The target was the YprB ribonuclease H-like domain-containing protein.

Target sequence: MDIETTGFIGRSYPTVVGIAVDFPGDWFVEQLVGADITADAIRHVLEGVTTVYTFNGAGFDLPYLAWKPGVDLRRSLDHRDLMQWCRRAGLRGGLKRIEKSLGIQRSLPDVDGYDAVLLWQKYINEQSKDALDLLLEYNRADVENLYVLRNMLEGNHNWR

Starting minibinder sequence: DDDDDDDDIVRILRKRLRNILNQPGYRFRISFSKKNGSSYIYIYLRAPNKPSRYLYFRRPPGTSTETFIARVLRLFRRVLRRLRRR

The predicted pose of the binder on its target:
Amino acid sequence: MDIETTGFIGRSYPTVVGIAVDFPGDWFVEQLVGADITADAIRHVLEGVTTVYTFNGAGFDLPYLAWKPGVDLRRSLDHRDLMQWCRRAGLRGGLKRIEKSLGIQRSLPDVDGYDAVLLWQKYINEQSKDALDLLLEYNRADVENLYVLRNMLEGNHNWR
Amino acid sequence: DDDDDDDDIVRILRKRLRNILNQPGYRFRISFSKKNGSSYIYIYLRAPNKPSRYLYFRRPPGTSTETFIARVLRLFRRVLRRLRRR
């Protein structure tokens, strides 16, 4: 799971919630956008899920969603923070640095978190569907890379 | 030919989804994207009285067009079952 917001807790709101929904033999990405990001919608996407994976979601994503839209996933799901897993495996730095270290390709390497905020502003202020589409691609790329990272970390664990 | 496959995938999926969603109040849009050697199907979906959502389905390397279409439809039906619950 990865979220996009207009800023930090306090004077912001979530813009995209992206979830790689994983189950035996397959997966896909589901995204909620803007006003569609409700506590009930998030719970509905996570129906039957027992474990959520994030990168630094303990420090940001999960507290954020508990504040707005008011769903505390820490109380209902087991949380596995991939940033903490990477550190235990000797992988340091942010997600982009870890991706490079593991040979994980990033499909939008020139787009960052500041660009994601600007894309949302362009969508809202200029009604640019292209800006929304690019923001969704950025979030999907991050979520997909979290899915790849999780599988690599579990693969290393699994051959014991 | 990759371009012909892309047009065929979207055309076939659009027809199949119209048949599956033959109920009032559903809206959807399908497009195809290819990025960094990976192929994706995007589906925008709005069910009656439910939040809209975007669905992304990656084509696994070496997957035939027919196998990919069948996978997308299976996953889409899973989403529909969830949406039709209260």

All structures and binding effects described here were predicted computationally, not measured.

## Variant 1: Lys35His/Val79Asn

The binder swaps Lys35His/Val79Asn ranked much lower than the starting design, which remained the incumbent. On the binder's first strand, histidine replaced a salt bridge to target Glu137 with a hydrogen bond and packing. On its second helix, Val79 had rested against target Phe28, whereas asparagine hydrogen-bonded to target Glu30. Giving up a charge pair or a hydrophobic contact could each have been costly, but their effects were not separated.

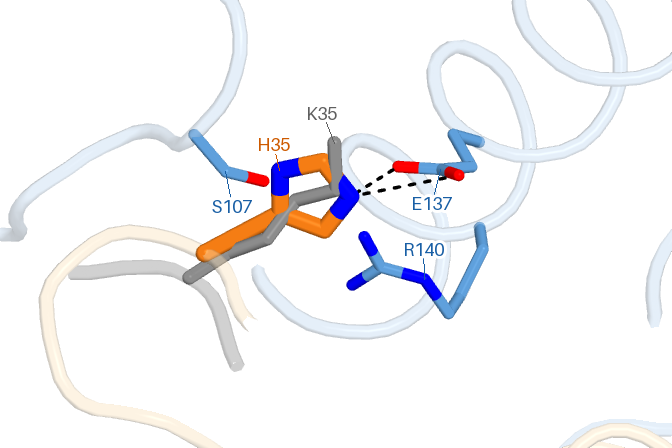
Lys35His with target Ser107, Glu137 and Arg140, showing the old side chain in gray, the new one in orange and target residues in blue. Throughout, dashed lines are the polar contacts of just the one model drawn; the description keeps to bonds found in a majority of the models.

## Variant 2: Ser52Phe/Leu55Trp

Ser52Phe/Leu55Trp was predicted to bind far more weakly and was dropped. The binder's loop residue Ser52 had hydrogen-bonded through its backbone to target Asp36, while Leu55, on the third strand, lay against target Phe28 and Glu30. The variant could not be placed reliably on the target, so crowding by the larger rings was only a possible explanation.

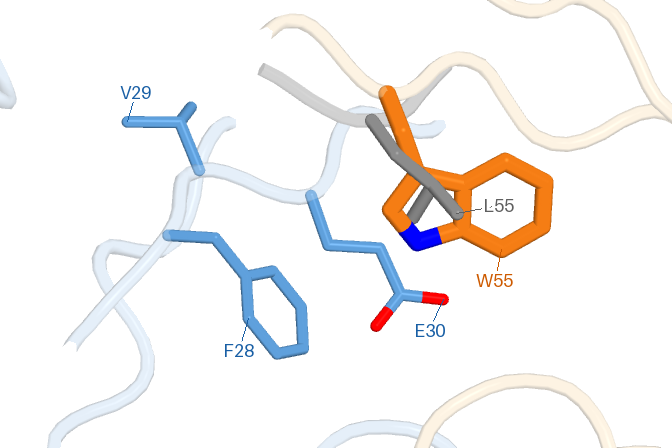
Leu55Trp with target Phe28, Val29 and Glu30.

## Variant 3: Arg58Lys

Arg58Lys ranked higher and became the incumbent. On the binder's third strand, lysine preserved arginine's contact with target Trp27 and its salt bridge to target Glu144, and also packed against that glutamate. The slimmer side chain may have fitted better while supplying the same positive charge. The gain came even though binder Lys35 lost its salt bridge to target Glu137.

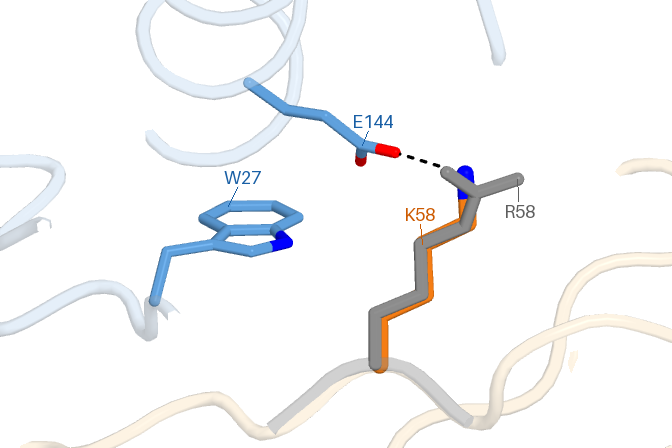
Arg58Lys with target Trp27 and Glu144.

## Variant 4: Pro51Met/Leu55His

With Pro51Met/Leu55His, the design ranked far below the incumbent. In the binder's loop, methionine kept proline's contact with target Ala41 but not with target Asp36. Binder His55 still touched target Phe28 and Glu30 and added a hydrogen bond to the latter, while binder Arg82 lost contacts with target His44. A polar ring may have suited the phenylalanine less well than leucine did, although the loop swap could also have been responsible.

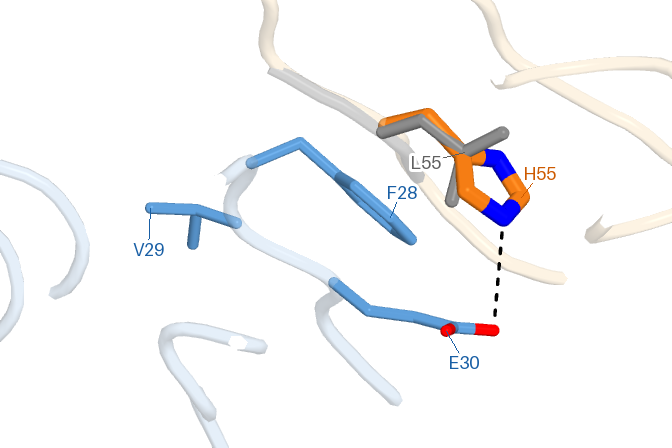
Leu55His with target Phe28, Val29 and Glu30.

## Variant 5: Lys35Glu

Reversing a charge with Lys35Glu left the ranking about the same, and the incumbent stayed. Binder Lys35 had leaned against target Glu137. Glutamate put a like charge beside that residue, but also formed a salt bridge to target Arg140 and a hydrogen bond to target Ser107. Attraction and repulsion may have roughly cancelled.

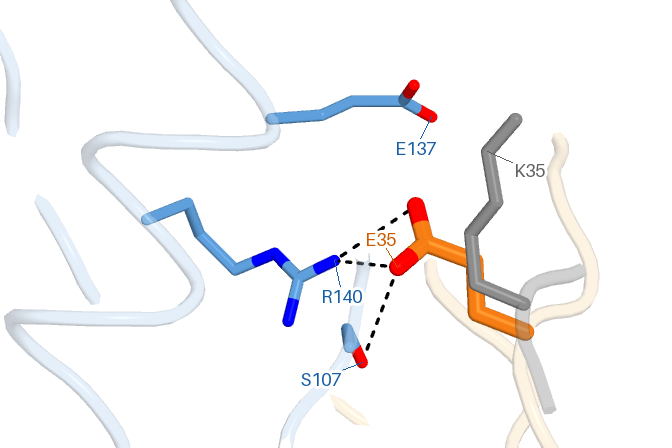
Lys35Glu with target Ser107, Glu137 and Arg140.

## Variant 6: Phe57Trp

Predicted binding was much weaker with Phe57Trp, which was discarded. Either ring on the binder's third strand contacted target Phe28, but with tryptophan, the neighboring binder Lys58 no longer packed against target Trp27 and Glu144. The larger ring may have disturbed a close fit. A restored salt bridge between binder Lys35 and target Glu137 did not compensate.

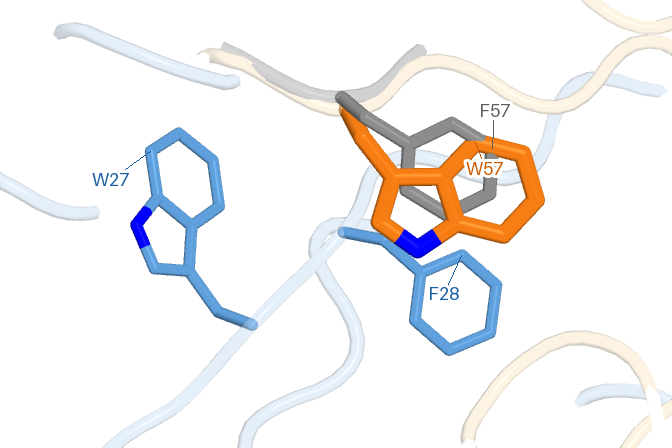
Phe57Trp with target Trp27 and Phe28.

## Variant 7: Ser52Ala/Tyr56Trp

Ser52Ala/Tyr56Trp was predicted to bind more tightly, and both swaps joined Arg58Lys in the incumbent. Binder Ala52 retained the backbone hydrogen bond to target Asp36. On the third strand, binder Trp56 kept tyrosine's backbone pairing with target Val29 and its contacts with target Gln31 and Arg140. It added packing against target Val29, Leu136 and Glu137, plus a hydrogen bond to target Gln31.

The broader ring thus covered more of both a target strand and a target helix. That made it a plausible source of the gain, though neither swap was tested alone.

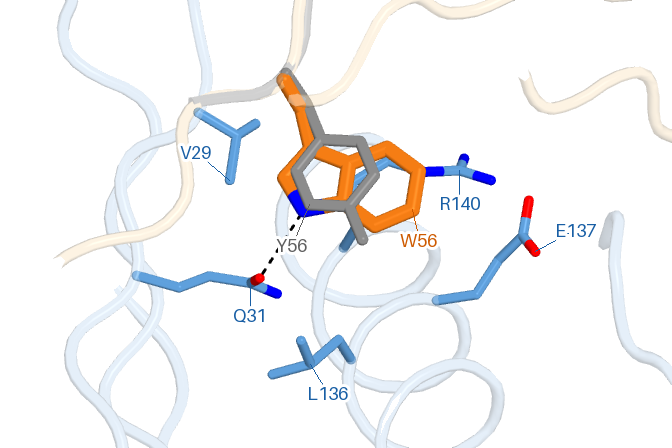
Tyr56Trp with target Val29, Gln31, Leu136, Glu137 and Arg140.

## Variant 8: Asp6Ala/Ser31Arg

Asp6Ala/Ser31Arg ranked about level with the incumbent and was not kept. Position 6, in the binder's first helix, had no consistent target contact before or after. On the first strand, arginine reached target Asp133 for a salt bridge where serine had lacked a steady partner, while binder Asn36 lost a hydrogen bond to the backbone of target Ser107. Salt bridges often add little when water competes for the charges.

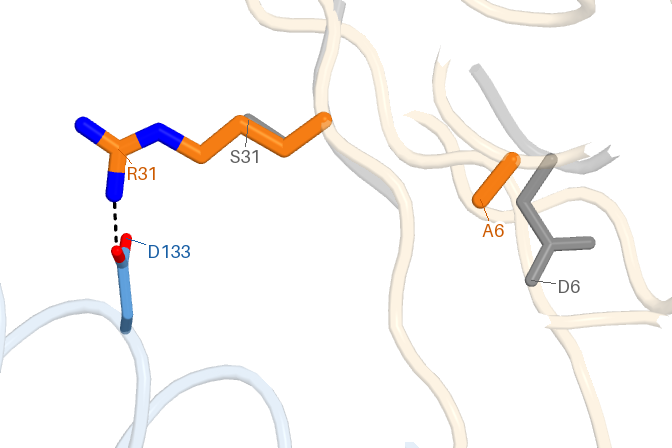
Ser31Arg and Asp6Ala, with target Asp133.

## Variant 9: Phe28Leu/Lys35Thr

Predicted binding hardly changed with Phe28Leu/Lys35Thr, so the incumbent remained. Binder position 28, on the first strand, did not steadily engage the target in either form. Binder Thr35 touched target Ser107 in place of Glu137. Elsewhere, binder Tyr42 gained a contact with target Leu136, while binder Ser33 lost its hydrogen bond to target Glu137 and binder Trp56 its packing against target Gln31.

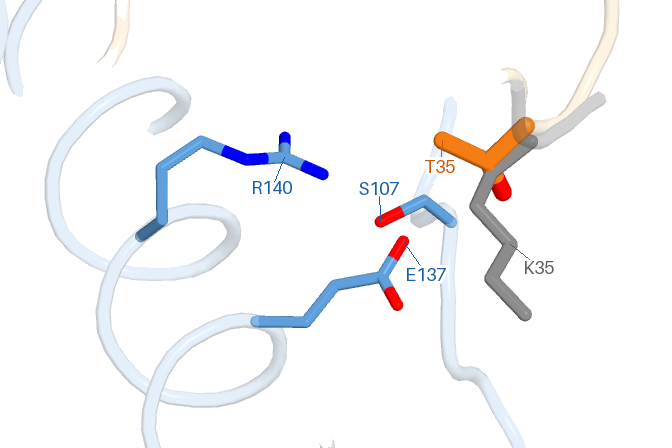
Lys35Thr with target Ser107, Glu137 and Arg140.

## Variant 10: Lys35Thr/Ala47Ile

Lys35Thr/Ala47Ile roughly tied with the incumbent and was set aside. This time binder Thr35 both touched target Ser107 and hydrogen-bonded to target Glu137, while binder Asn36 lost its hydrogen bonds to the backbone of target Arg106 and Ser107. Neither residue at binder loop position 47 made a lasting target contact. Lysine at binder position 35 again appeared dispensable.

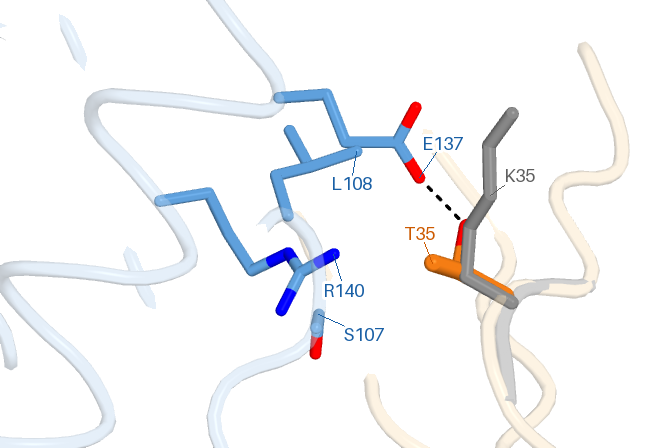
Lys35Thr with target Ser107, Leu108, Glu137 and Arg140.

## Variant 11: Tyr42Arg/Ala52Ser

Tyr42Arg/Ala52Ser made no clear difference to the ranking and was not carried forward. On the binder's second strand, arginine turned tyrosine's contact with target Asp133 into a salt bridge. Elsewhere, binder Arg86 gained a bridge to target Glu47, and binder Arg46 lost one to target Asp36. Binder Ser52 made the same backbone hydrogen bond to that aspartate as alanine, suggesting that either small residue could serve.

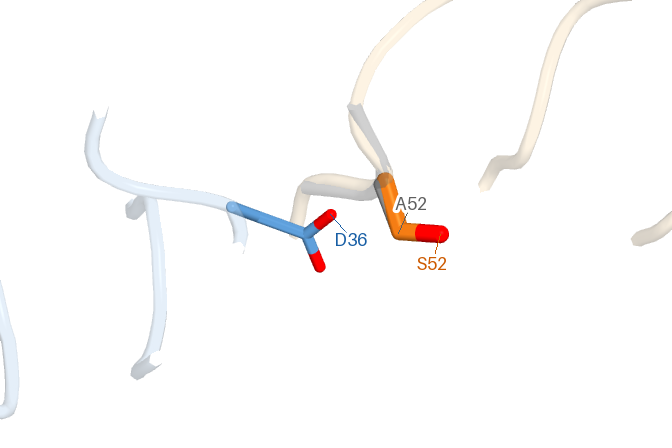
Ala52Ser with target Asp36.

## Variant 12: Pro51Tyr/Lys58Asn

The pair Pro51Tyr/Lys58Asn ranked lower, leaving the incumbent in place. Binder Tyr51 kept proline's contacts, extended to target Leu32, His44 and Val45, and hydrogen-bonded to the histidine. However, the short, neutral binder Asn58 only grazed target Trp27 and Glu144, giving up lysine's salt bridge. That loss may have outweighed the added contacts, or the loop may have needed proline's rigidity.

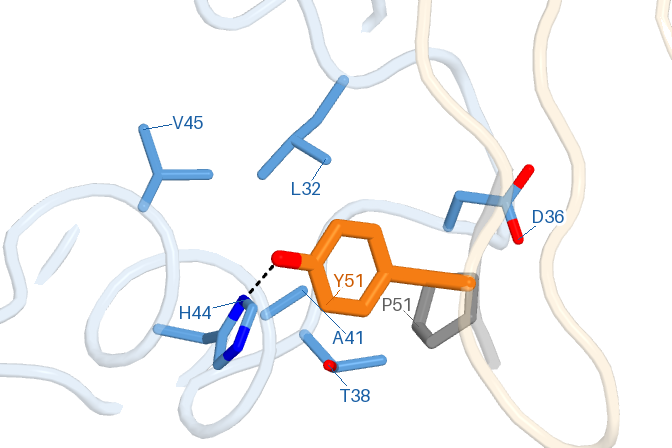
Pro51Tyr with target Leu32, Asp36, Thr38, Ala41, His44 and Val45.

## Variant 13: Tyr42Gln

Tyr42Gln was predicted to bind about as tightly as the incumbent and was not adopted. The binder's tyrosine had rested against target Asp133, whereas glutamine merely brushed target Leu136. Together with the earlier arginine swap, this suggested that the aromatic contact at this position contributed little.

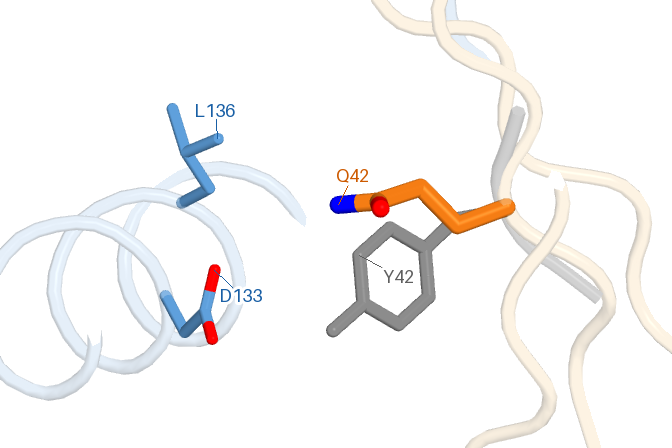
Tyr42Gln with target Asp133 and Leu136.

## Variant 14: Arg29Val/Glu66Ala

After Arg29Val/Glu66Ala, the ranking was essentially unchanged, and the incumbent held. Arg29, on the binder's first strand, had placed a positive charge near target Lys129. Valine removed that pairing without forming a steady contact, so any repulsion was probably mild. Position 66, in the binder's second helix, had no regular target partner either way.

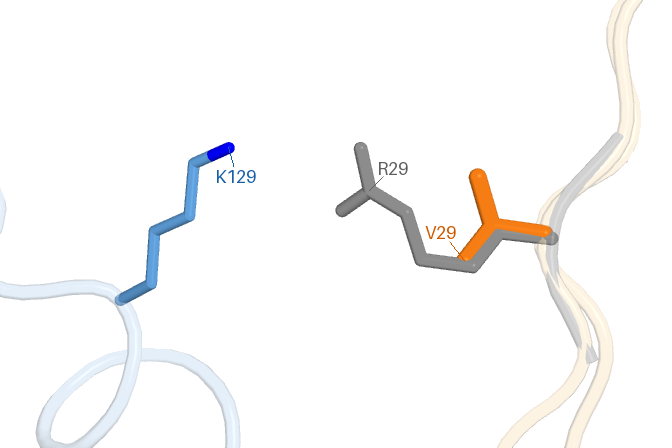
Arg29Val with target Lys129.

## Variant 15: Pro60Arg

Pro60Arg ranked on a par with the incumbent and was not retained. In the binder loop after the third strand, proline had made no stable target contact, while arginine formed a salt bridge to target Asp26. Binder Arg71 and Arg74 already paired with that aspartate, which may have left little for another positive charge to gain.

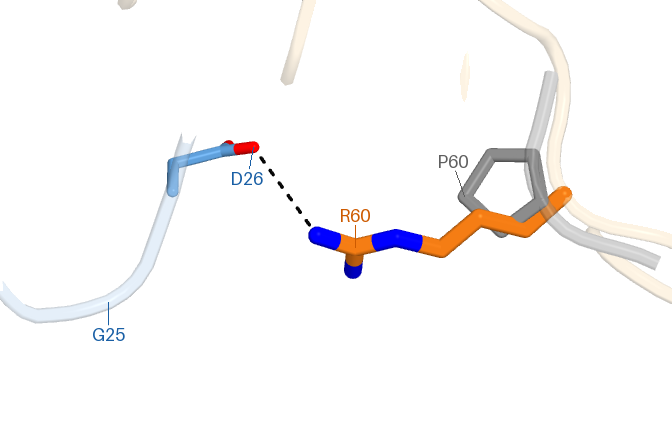
Pro60Arg with target Gly25 and Asp26.

## Variant 16: Ala52Lys/Trp56Tyr

Ala52Lys/Trp56Tyr was predicted to bind more weakly than the incumbent. Binder Lys52 exchanged the backbone hydrogen bond to target Asp36 for packing and a salt bridge. Binder Tyr56 kept the backbone pairing, but lost tryptophan's packing against target Val29, Leu136 and Glu137 and its hydrogen bond to target Gln31. This fitted a preference for the larger ring, although the lysine could have shared the blame.

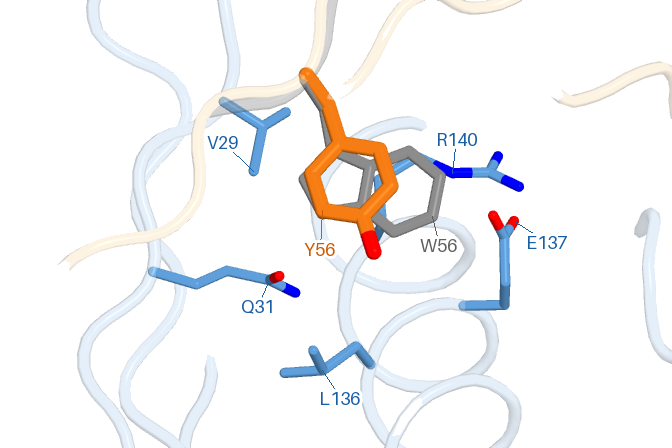
Trp56Tyr with target Val29, Gln31, Leu136, Glu137 and Arg140.

## The final design

The best design was variant 7, carrying Ser52Ala/Tyr56Trp/Arg58Lys. It ranked far higher than the starting design, and its interface was predicted with confidence.

Final sequence: DDDDDDDDIVRILRKRLRNILNQPGYRFRISFSKKNGSSYIYIYLRAPNKPARYLWFKRPPGTSTETFIARVLRLFRRVLRRLRRR

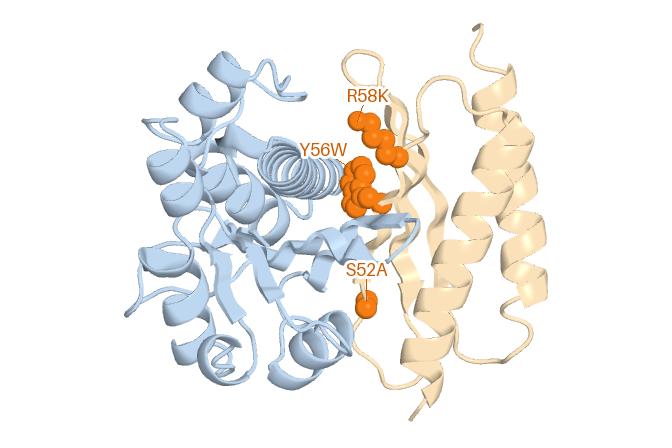
The final complex, with the target in pale blue, the binder in pale orange and the side chains that differ from the start as orange spheres.

## What this target wants

The predictions favored a binder whose third strand paired with a target strand, through backbone hydrogen bonds from binder Tyr54 and Trp56 to target Gln31 and Val29, respectively. Along that binder strand, the preferred set was leucine at 55 and phenylalanine at 57 against target Phe28, a broad tryptophan at 56 reaching the target's helix, and lysine at 58 meeting target Trp27 and Glu144. The preceding binder loop did best with proline at 51 and a small residue at 52.

On the binder's second helix, Leu75 and Val79 completed the hydrophobic cluster around target Phe28, while arginines paired with target Asp26, Glu30 and Glu47. Binder Tyr40 hydrogen-bonded to target Arg140 and Glu144. Of these supporting binder residues, only Val79 was ever swapped.

The predictions argued most directly against enlarging binder Phe57 to tryptophan. Paired swaps also cautioned against histidine or tryptophan at binder position 55, asparagine at 58 or 79, and large residues at 51 or 52. Binder positions 29, 31, 35, 42 and 60 tolerated some changes, but new salt bridges at such sites brought no clear gain. Overall, the predictions favored close side-chain fit along the paired strand over extra charge around it.